# Design review: an antibody Fv against copper resistance protein C

Target, copper resistance protein C from unclassified Methylothermaceae: MRKSLLTGVLILFSQAVWSHAILVEAEPGDNQHLAKPPKQIKLRFDAAIGKRYLALAVIDKDRHRVDAGDASRDFLDPSIVTATLASPLRPGEYLVRYRVQSADGHIVTGRYRFIVGEQP

Starting Fv, numbered sequentially along its heavy (H:) and light (L:) chains: VH: QVQLQESGPGLVKPSETLSVTCTVSGGSSDDDSEDVGWIRQPPGKGLEWIGSILDPVFTDYNPSLKSRVTISVDTSKNQFSLKLSSVTAADTAVYYCARLREVYDEEYPGQYYFVIDHWGQGTLVTVSS VL: DIQMTQSPSTLSASVGDSVTITCRASQSIGIFLAWYQQKPGKAPKLLIYKASSYYSGVPSRFSGSGSGTEFTLTISSLQPDDFATYYCQQLSIDPSTFGQGTKLEIK

Folding the sequences together gives this model.
């Protein structure tokens, strides 16, 4: 029986466990099928992303980069990163790669795919 | 089964640019890109990270070398290049290219980190008159 | 930059001994540390990644542990093939950095 309820009051301790940023939402999402080409990529992380080390690329099946190279952190919500596409995407499969730095200095990388156009 | 093979000039004169190429073969069929890191090792000394390229365009350089280094890729040949300008005797080293792989960790869902899982054989570049 | 400090710099041991090599990071790198073995004239080989995970084909006498700033590589029951130089590396915080190396010599 270990019920020391209130000692938890001085809890503002050690958020070191939350020292990284994990991708929690993406638009387009992983394996999402889109009838129309998207105009941007939007990623949401579970923590704030630093401004100084932020990269996002969209790559077609021929290994050509098709985003505008303008990935940036949202002005109002530092957990959101956006990038625009250089031109409307042709039907096909696309790879999104990202590399961001969380506030604690950890580099967070990942990738996912989405599809544009009619697919069975 | 991935293999990396460096090719370099052997000897470079001071103040010139050294250039090393790395050809990657045997890569996975479910991976549309190769991520490559570059490391050097002066004779008898330790390892120094030079930088990386996450195909197609994410380059990252060691700040100590950033003003002199360029890493690039020719995706049609799966061939990576390292150029280091304005060399001195201190740049004499074995130059390695290496494959970087993203590794998933179940304790941190949605997060990947890199590991070097394959190294090339290395190529010695000597800077001397 | 994250400084990776290995100790000892040189270690003498006999076949059959167990040895421990330490790697210390100047700030937390979580578990994102790798260990490499390098023999003279050869490229390094990956032994351990994620502080304690075995790379394919690595003998079980190699083990890694640690998190945060302190990491160890233990080699139990040394074999003749284990006399080499060992490096730790962090790949979590740019720029990636290596320890200065630990040379394991036959006594």
């Amino acid at each position: 029986m270990r019920k020391s309820l209130l000692t938890g009051v001085l809890i503002l301790f050690s958020q070191a466990v939350w020292s990284h940023a994990i991708l929690v939402e993406a638009e387009p999402g992983d394996n999402q099928h889109l009838a129309k080409p998207p105009k941007q990529i939007k990623l949401r992380f579970d923590a704030a992303i630093g401004k100084r080390y932020l990269a996002l690329a969209v790559i077609d099946k021929d290994r050509h980069r098709v985003d505008a190279g303008d990935a940036s952190r949202d002005f109002l919500d530092p957990s959101i990163v956006t990038a625009t596409l250089a031109s409307p995407l042709r039907p096909g499969e696309y790879l999104v790669r990202y590399r961001v730095q969380s506030a604690d200095g950890h580099i967070v990388t990942g990738r996912y795919r989405f599809i544009v156009g009619e697919q069975p | 089964q991935v293999q990396l093979q460096e090719s370099g000039p052997g000897l470079v004169k001071p103040s010139e640019t050294l250039s090393v190429t790395c050809t990657v073969s045997g890569g996975s069929s479910d991976d549309d890109s190769e991520d490559v890191g570059w490391i050097r090792q002066p004779p008898g000394k330790g390892l120094e990270w030079i930088g990386s390229i996450l195909d197609p365009v994410f380059t990252d350089y060691n700040p100590s070398l950033k003003s002199r280094v360029t890493i690039s890729v020719d995706t049609s040949k799966n061939q990576f290049s390292l150029k280091l300008s304005s060399v001195t005797a201190a740049d004499t080293a074995v130059y390695y290219c290496a494959r970087l792989r993203e590794v998933y960790d179940e304790e941190y869902p949605g997060q990947y980190y890199f590991v070097i899982d394959h190294w090339g054989q290395g190529t010695l570049v000597t800077v001397s008159s | 930059d994250i400084q990776m400090t290995q100790s000892p710099s040189t270690l003498s041991a006999s076949v059959g001994d167990s040895v421990t090599i330490t790697c210390r990071a100047s700030q937390s790198i979580g578990i994102f540390l790798a260990w490499y073995q390098q023999k003279p004239g050869k490229a390094p080989k990956l032994l351990i990644y994620k502080a304690s995970s075995y790379y394919s084909g690595v003998p079980s006498r190699f083990s890694g542990s640690g998190s945060g700033t302190e990491f160890t590589l233990t080699i139990s029951s040394l074999q003749p093939d284990d006399f080499a130089t060992y490096y730790c590396q962090q790949l979590s915080i740019d720029p990636s950095t290596f320890g200065q190396g630990t040379k394991l010599e036959i006594k």

All structures and binding effects described here were computed, not measured.

## The CDR3 loops and the edge of CDR-H2

The first variant changed H:glycine 110 to glutamine and L:isoleucine 93 to serine. All told, it was predicted to bind more weakly than the starting design. H:Gly110 had grazed the target's Tyr98 and Thr109, while L:Ile93 had rested on Gly105 (target residues carry no prefix). The variant had no reliable pose, and neither swap could be blamed separately.

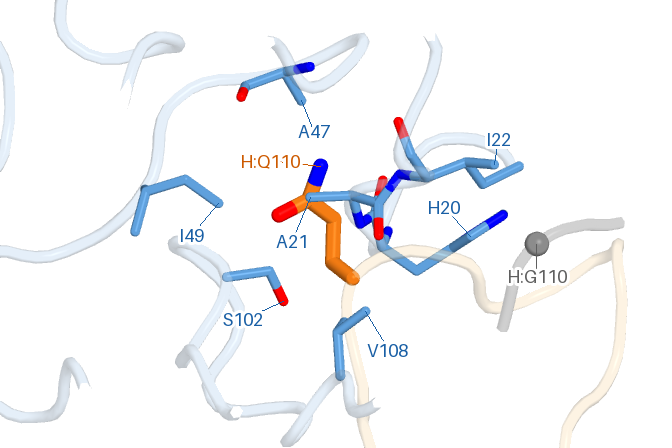
H:glycine 110 to glutamine on the earlier pose near target His20, Ile22 and Val108, with the old side chain gray, the new orange and target residues blue. Only one of the repeated predictions is pictured each time, with dashes for its possible hydrogen bonds; a bond that most other predictions lack is treated as absent in the text.

Next came H:leucine 54 to glutamate, best thought of as a predicted downgrade to binding. The CDR-H2 leucine had just reached Arg97 and Arg99. An acid might seem suited to those neighbors, but no dependable pose emerged to explain the loss, and the starting design stayed.

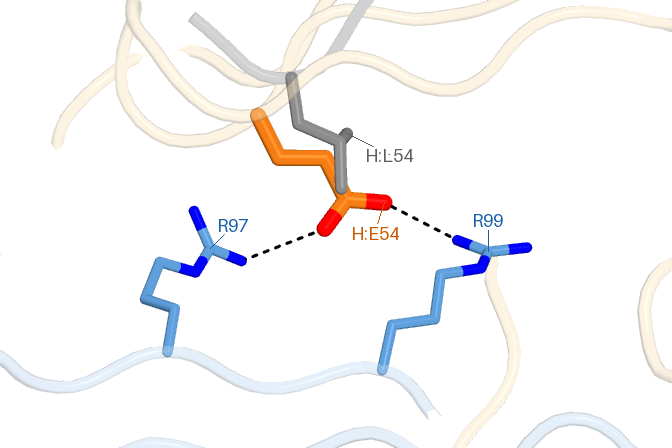
H:leucine 54 to glutamate beside target Arg97 and Arg99.

For H:glutamate 102 to arginine with L:serine 92 to alanine, the prediction was favorable. H:Glu102 had formed salt bridges with Arg97 and Arg111; H:Arg102 put a positive charge near both and packed against Arg111. L:Ala92 lost the serine's hydrogen bond to His106 but kept its backbone pairing with Ile107.

The pose also shifted. H:Tyr104 settled on Arg111, H:Gly110 paired with that residue's backbone, and H:Tyr108 moved from His20 to Ile22, while H:Asp32 lost its salt bridge to Arg113 and H:Phe114 left Thr109. The new fit may have outweighed the charge repulsion, though neither swap was tested alone. Both were carried forward.

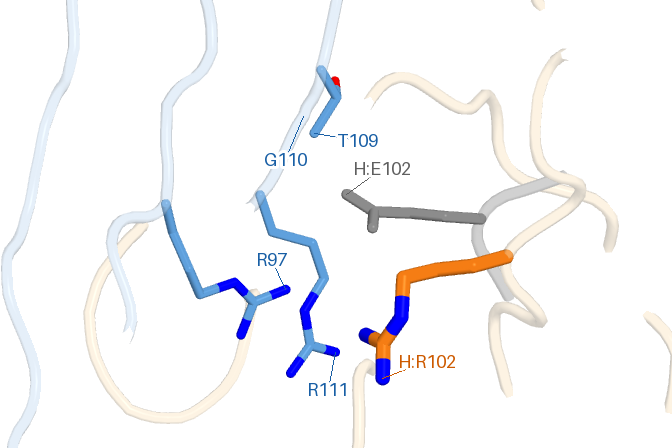
H:glutamate 102 to arginine among target Arg97, Thr109, Gly110 and Arg111.

## Ring side chains across the interface

With the swap of H:proline 56 to serine installed, the Fv was predicted to be a far inferior binder to the best design so far. The proline had lain against Ile59, and the variant could not be placed reliably. A small polar replacement probably sacrificed both nonpolar contact and the ring's restraint on CDR-H2.

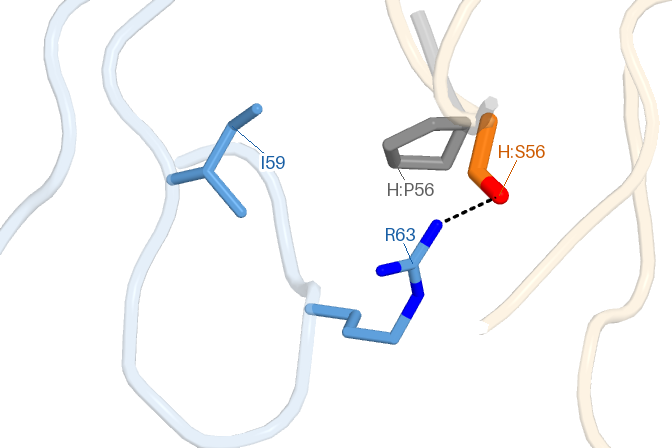
H:proline 56 to serine near target Ile59 and Arg63.

The variant changing H:tyrosine 112 to threonine was, all told, expected to bind far more weakly. The tyrosine had hydrogen-bonded to Arg97, paired backbones with Thr109 and covered the strand from Thr109 to Arg111. No convincing pose remained, plausibly because threonine was too short to cover that strand or carry its hydroxyl to Arg97.

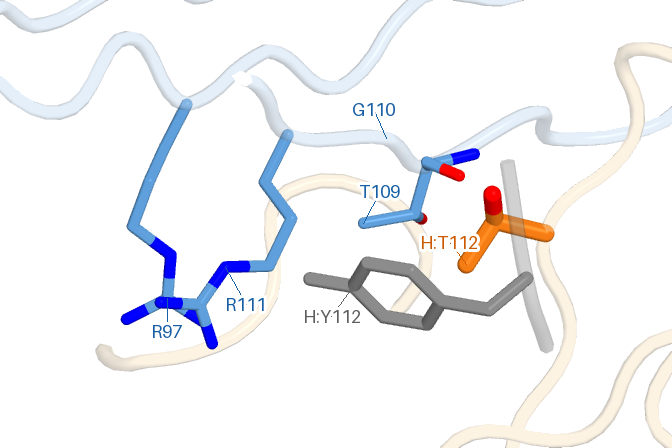
H:tyrosine 112 to threonine on the earlier pose, with target Arg97, Thr109, Gly110 and Arg111.

Changing L:phenylalanine 32 to asparagine amounted to a large downgrade in predicted binding. This CDR-L1 ring had leaned on Trp18, and without it the pose was uncertain. A small amide was presumably a poor substitute against tryptophan's broad aromatic surface.

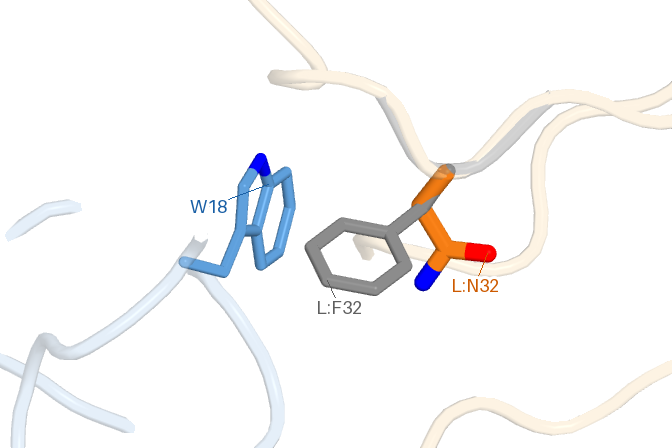
L:phenylalanine 32 to asparagine on the earlier pose, beside target Trp18.

For H:phenylalanine 58 to isoleucine, the computed verdict was favorable. Isoleucine kept the packing against Ala55, Ala57 and Arg97 but gave up Leu56, Tyr98 and Arg99, and H:Asp60 lost its salt bridge to Arg99. Those losses did not explain the gain, although a compact branched side chain may have sat more comfortably over the alanines. The swap joined the best design so far.

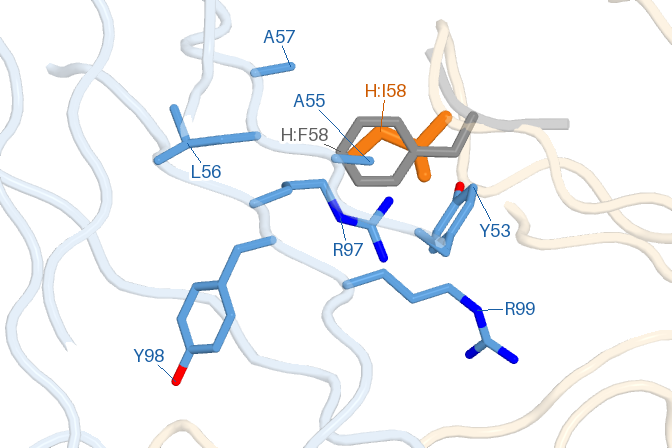
H:phenylalanine 58 to isoleucine over target Ala55, Ala57, Arg97 and Arg99.

## The heavy-chain loops around Arg97

With H:leucine 54 to glutamate, H:aspartate 60 to glutamate and H:tyrosine 108 to histidine installed, the Fv was modelled as a much poorer binder. H:Glu54 only brushed Arg97 and Thr109, forming no salt bridge. The longer H:Glu60 packed against Arg99, which the aspartate had merely skimmed, and H:His108 kept the contact with Ile22. Elsewhere, H:Ile58 left Ala55 and H:Tyr112 lost its hydrogen bond to Arg97. Those losses may have mattered, but could not be assigned to one swap.

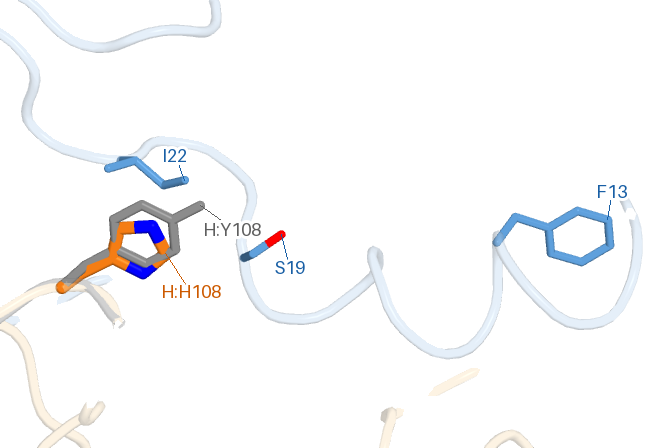
H:tyrosine 108 to histidine near target Phe13, Ser19 and Ile22.

H:leucine 54 to glutamate was then tried alone on the best design so far, and this variant was predicted to bind far more weakly. Leucine's light contact with Arg97, Arg99 and Thr109 gave way to an unresolved pose. One possibility was that the site shielded a carboxylate from water at a cost the nearby arginines could not repay.

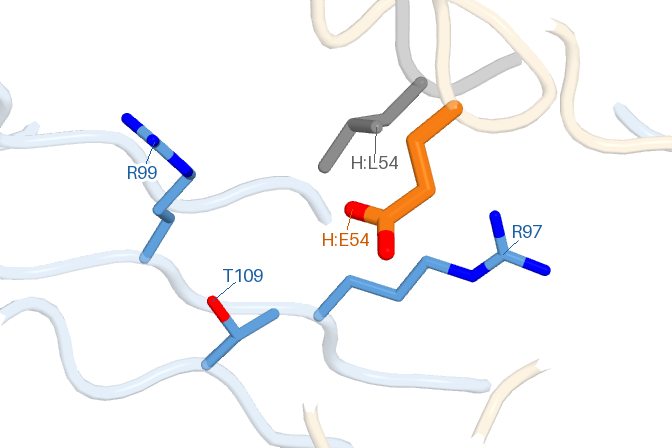
H:leucine 54 to glutamate with target Arg97, Arg99 and Thr109.

Together, H:serine 33 to phenylalanine, H:aspartate 55 to serine and H:proline 56 to leucine were a steep downgrade to modelled binding. H:Ser33 had grazed Arg97 and Arg111, whereas the phenylalanine found no lasting partner. H:Ser55 hydrogen-bonded to and packed against Arg97 but lacked the aspartate's salt bridge to Arg63. H:Leu56 lay against Arg63 instead of Ile59, framework residue H:Thr75 lost its packing on Arg63, and H:Asp60 regained its bridge to Arg99. The result fitted a need for the proline without isolating it.

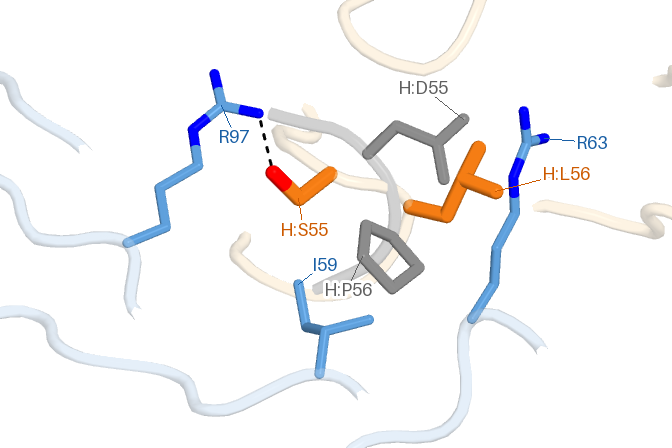
H:aspartate 55 to serine and H:proline 56 to leucine near target Ile59, Arg63 and Arg97.

For H:tyrosine 112 to phenylalanine, the prediction was strongly unfavorable. Only the hydroxyl was removed, yet no trustworthy pose survived. Taken with the threonine variant, this suggested that the position needed both a ring along Thr109 to Arg111 and a hydroxyl within reach of Arg97.

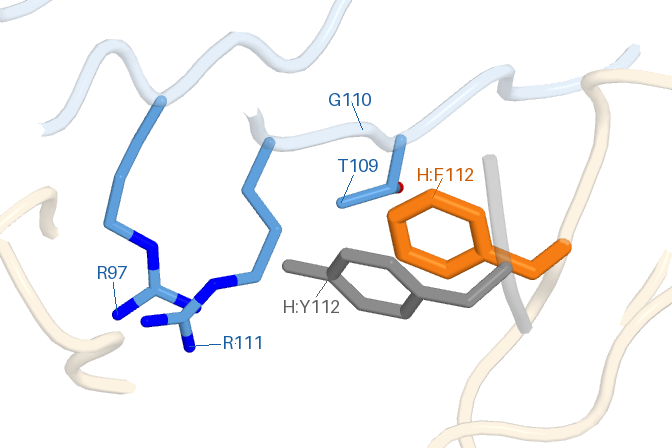
H:tyrosine 112 to phenylalanine on the earlier pose, with target Arg97, Thr109, Gly110 and Arg111.

## The surfaces around Arg99, Asp30 and Arg111

With H:glycine 110 to asparagine, L:isoleucine 29 to valine and L:aspartate 94 to phenylalanine installed, the Fv was predicted to be a superior binder. H:Asn110 kept the backbone pairing with Arg111 and added a hydrogen bond to the target's Asp30. L:Phe94 traded the aspartate's salt bridge with Arg99 for packing against that arginine and Tyr53, while retaining Ile107. L:Ile29 had scarcely reached His106, and valine made no steady contact.

Elsewhere, the H:Thr59 backbone gained a hydrogen bond to Arg99, and H:Gln111 packed against Tyr98. The asparagine and phenylalanine looked the likelier contributors, but neither was isolated. All three swaps were kept.

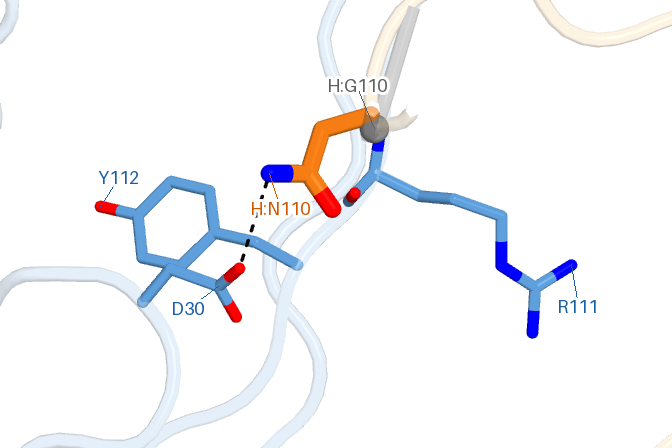
H:glycine 110 to asparagine beside target Asp30, Arg111 and Tyr112.

Another variant combined H:aspartate 30 to serine, H:leucine 54 to glutamate and L:isoleucine 31 to asparagine. All told, its computed binding was far weaker. Neither CDR1 position held the target steadily before or after. This time H:Glu54 did form salt bridges with Arg97 and Arg99, while H:Asp55 bridged to Arg97 and H:Asp60 to Arg99. However, H:Ile58 lost Ala55, H:Thr59 lost its bond to Arg99, and H:Gln111 left Tyr98. Added charge pairing apparently could not offset the poorer fit or the cost of taking an acid out of water.

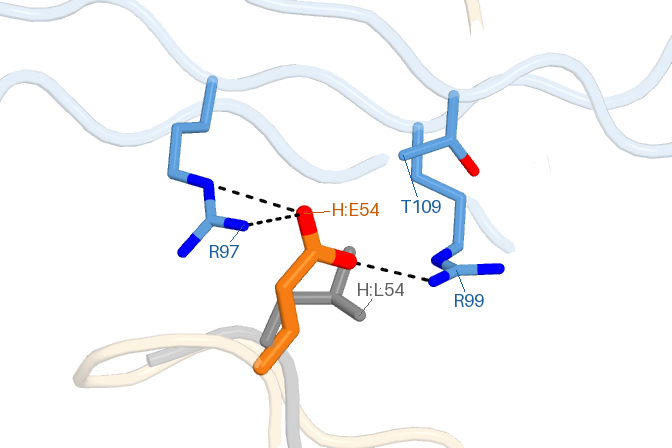
H:leucine 54 to glutamate among target Arg97, Arg99 and Thr109.

Pairing H:glutamate 107 to tyrosine with H:tyrosine 112 to arginine was a major downgrade to expected binding. H:Glu107 had had no stable partner, whereas H:Tyr112 had engaged Arg97 and the strand from Thr109 to Arg111. The variant gave no credible pose. Losing that tyrosine was the likelier cause, given its earlier swaps, perhaps compounded by a positive charge between target arginines.

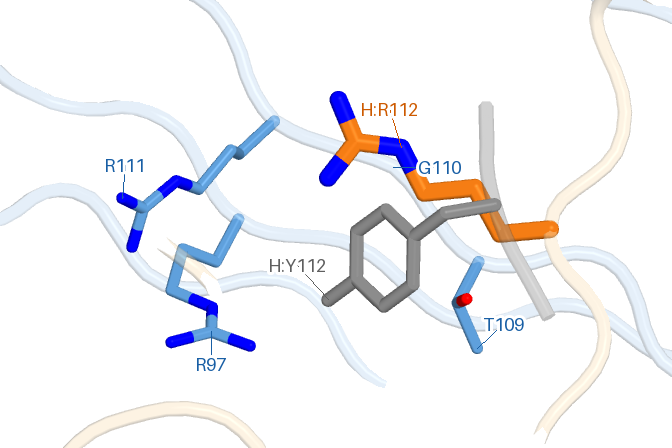
H:tyrosine 112 to arginine with target Arg97, Thr109, Gly110 and Arg111.

For H:aspartate 32 to leucine, H:serine 33 to threonine and H:asparagine 110 to phenylalanine, the modelled effect was sharply unfavorable. Both CDR-H1 positions had only brushed Arg63; threonine still did, and leucine lost touch. H:Phe110 gave up the hydrogen bond to the target's Asp30 and the backbone pairing with Arg111 for glancing contacts, and H:Tyr104 came off Arg111. H:Glu34 gained a salt bridge to Arg111 and H:Asp55 packed against Arg63, evidently too little compensation. Bulk at H:110 was a plausible but unproven cause.

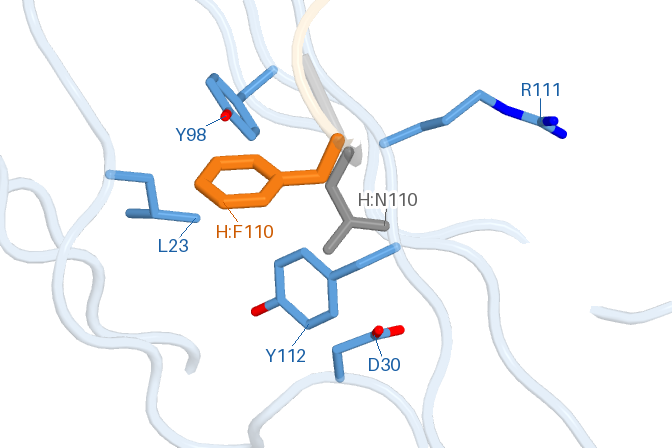
H:asparagine 110 to phenylalanine near target Leu23, Asp30, Tyr98 and Arg111.

## The interface as a whole

The best design overall carried H:Ile58, H:Arg102, H:Asn110, L:Val29, L:Ala92 and L:Phe94. It was predicted to bind far better than the start, with a confidently modelled interface.

Its sequence: VH: QVQLQESGPGLVKPSETLSVTCTVSGGSSDDDSEDVGWIRQPPGKGLEWIGSILDPVITDYNPSLKSRVTISVDTSKNQFSLKLSSVTAADTAVYYCARLRRVYDEEYPNQYYFVIDHWGQGTLVTVSS VL: DIQMTQSPSTLSASVGDSVTITCRASQSVGIFLAWYQQKPGKAPKLLIYKASSYYSGVPSRFSGSGSGTEFTLTISSLQPDDFATYYCQQLAIFPSTFGQGTKLEIK

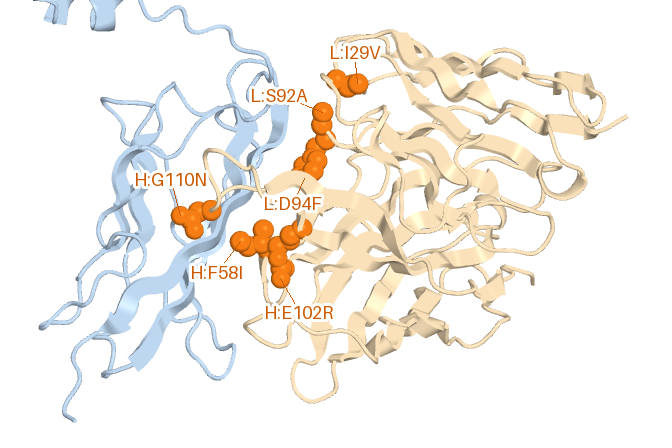
The final complex, with the target pale blue, the binder pale orange and side chains that differ from the start as orange spheres.

The predictions favored a binder that paired backbones with the target strand from Ile107 to Arg111, through L:92, H:112 and H:110. Tyrosine was preferred at H:112, probably for both ring and hydroxyl. Glycine or asparagine suited H:110, while larger side chains appeared only in losing combinations.

Around that strand, the predictions favored close packing: proline at H:56 against Ile59, a compact hydrophobe at H:58 over Ala55 and Ala57, and aromatic rings at L:32 against Trp18 and, within a combined swap, at L:94 against Tyr53 and Arg99. The best design also retained salt bridges from H:Asp31, H:Asp35 and H:Asp55 to Arg111, Arg97 and Arg63, respectively.

The predictions argued against replacing H:Tyr112, H:Pro56 or L:Phe32, and against adding acids merely because this surface is rich in arginine: every variant with glutamate at H:54 fared worse, even when the salt bridges formed.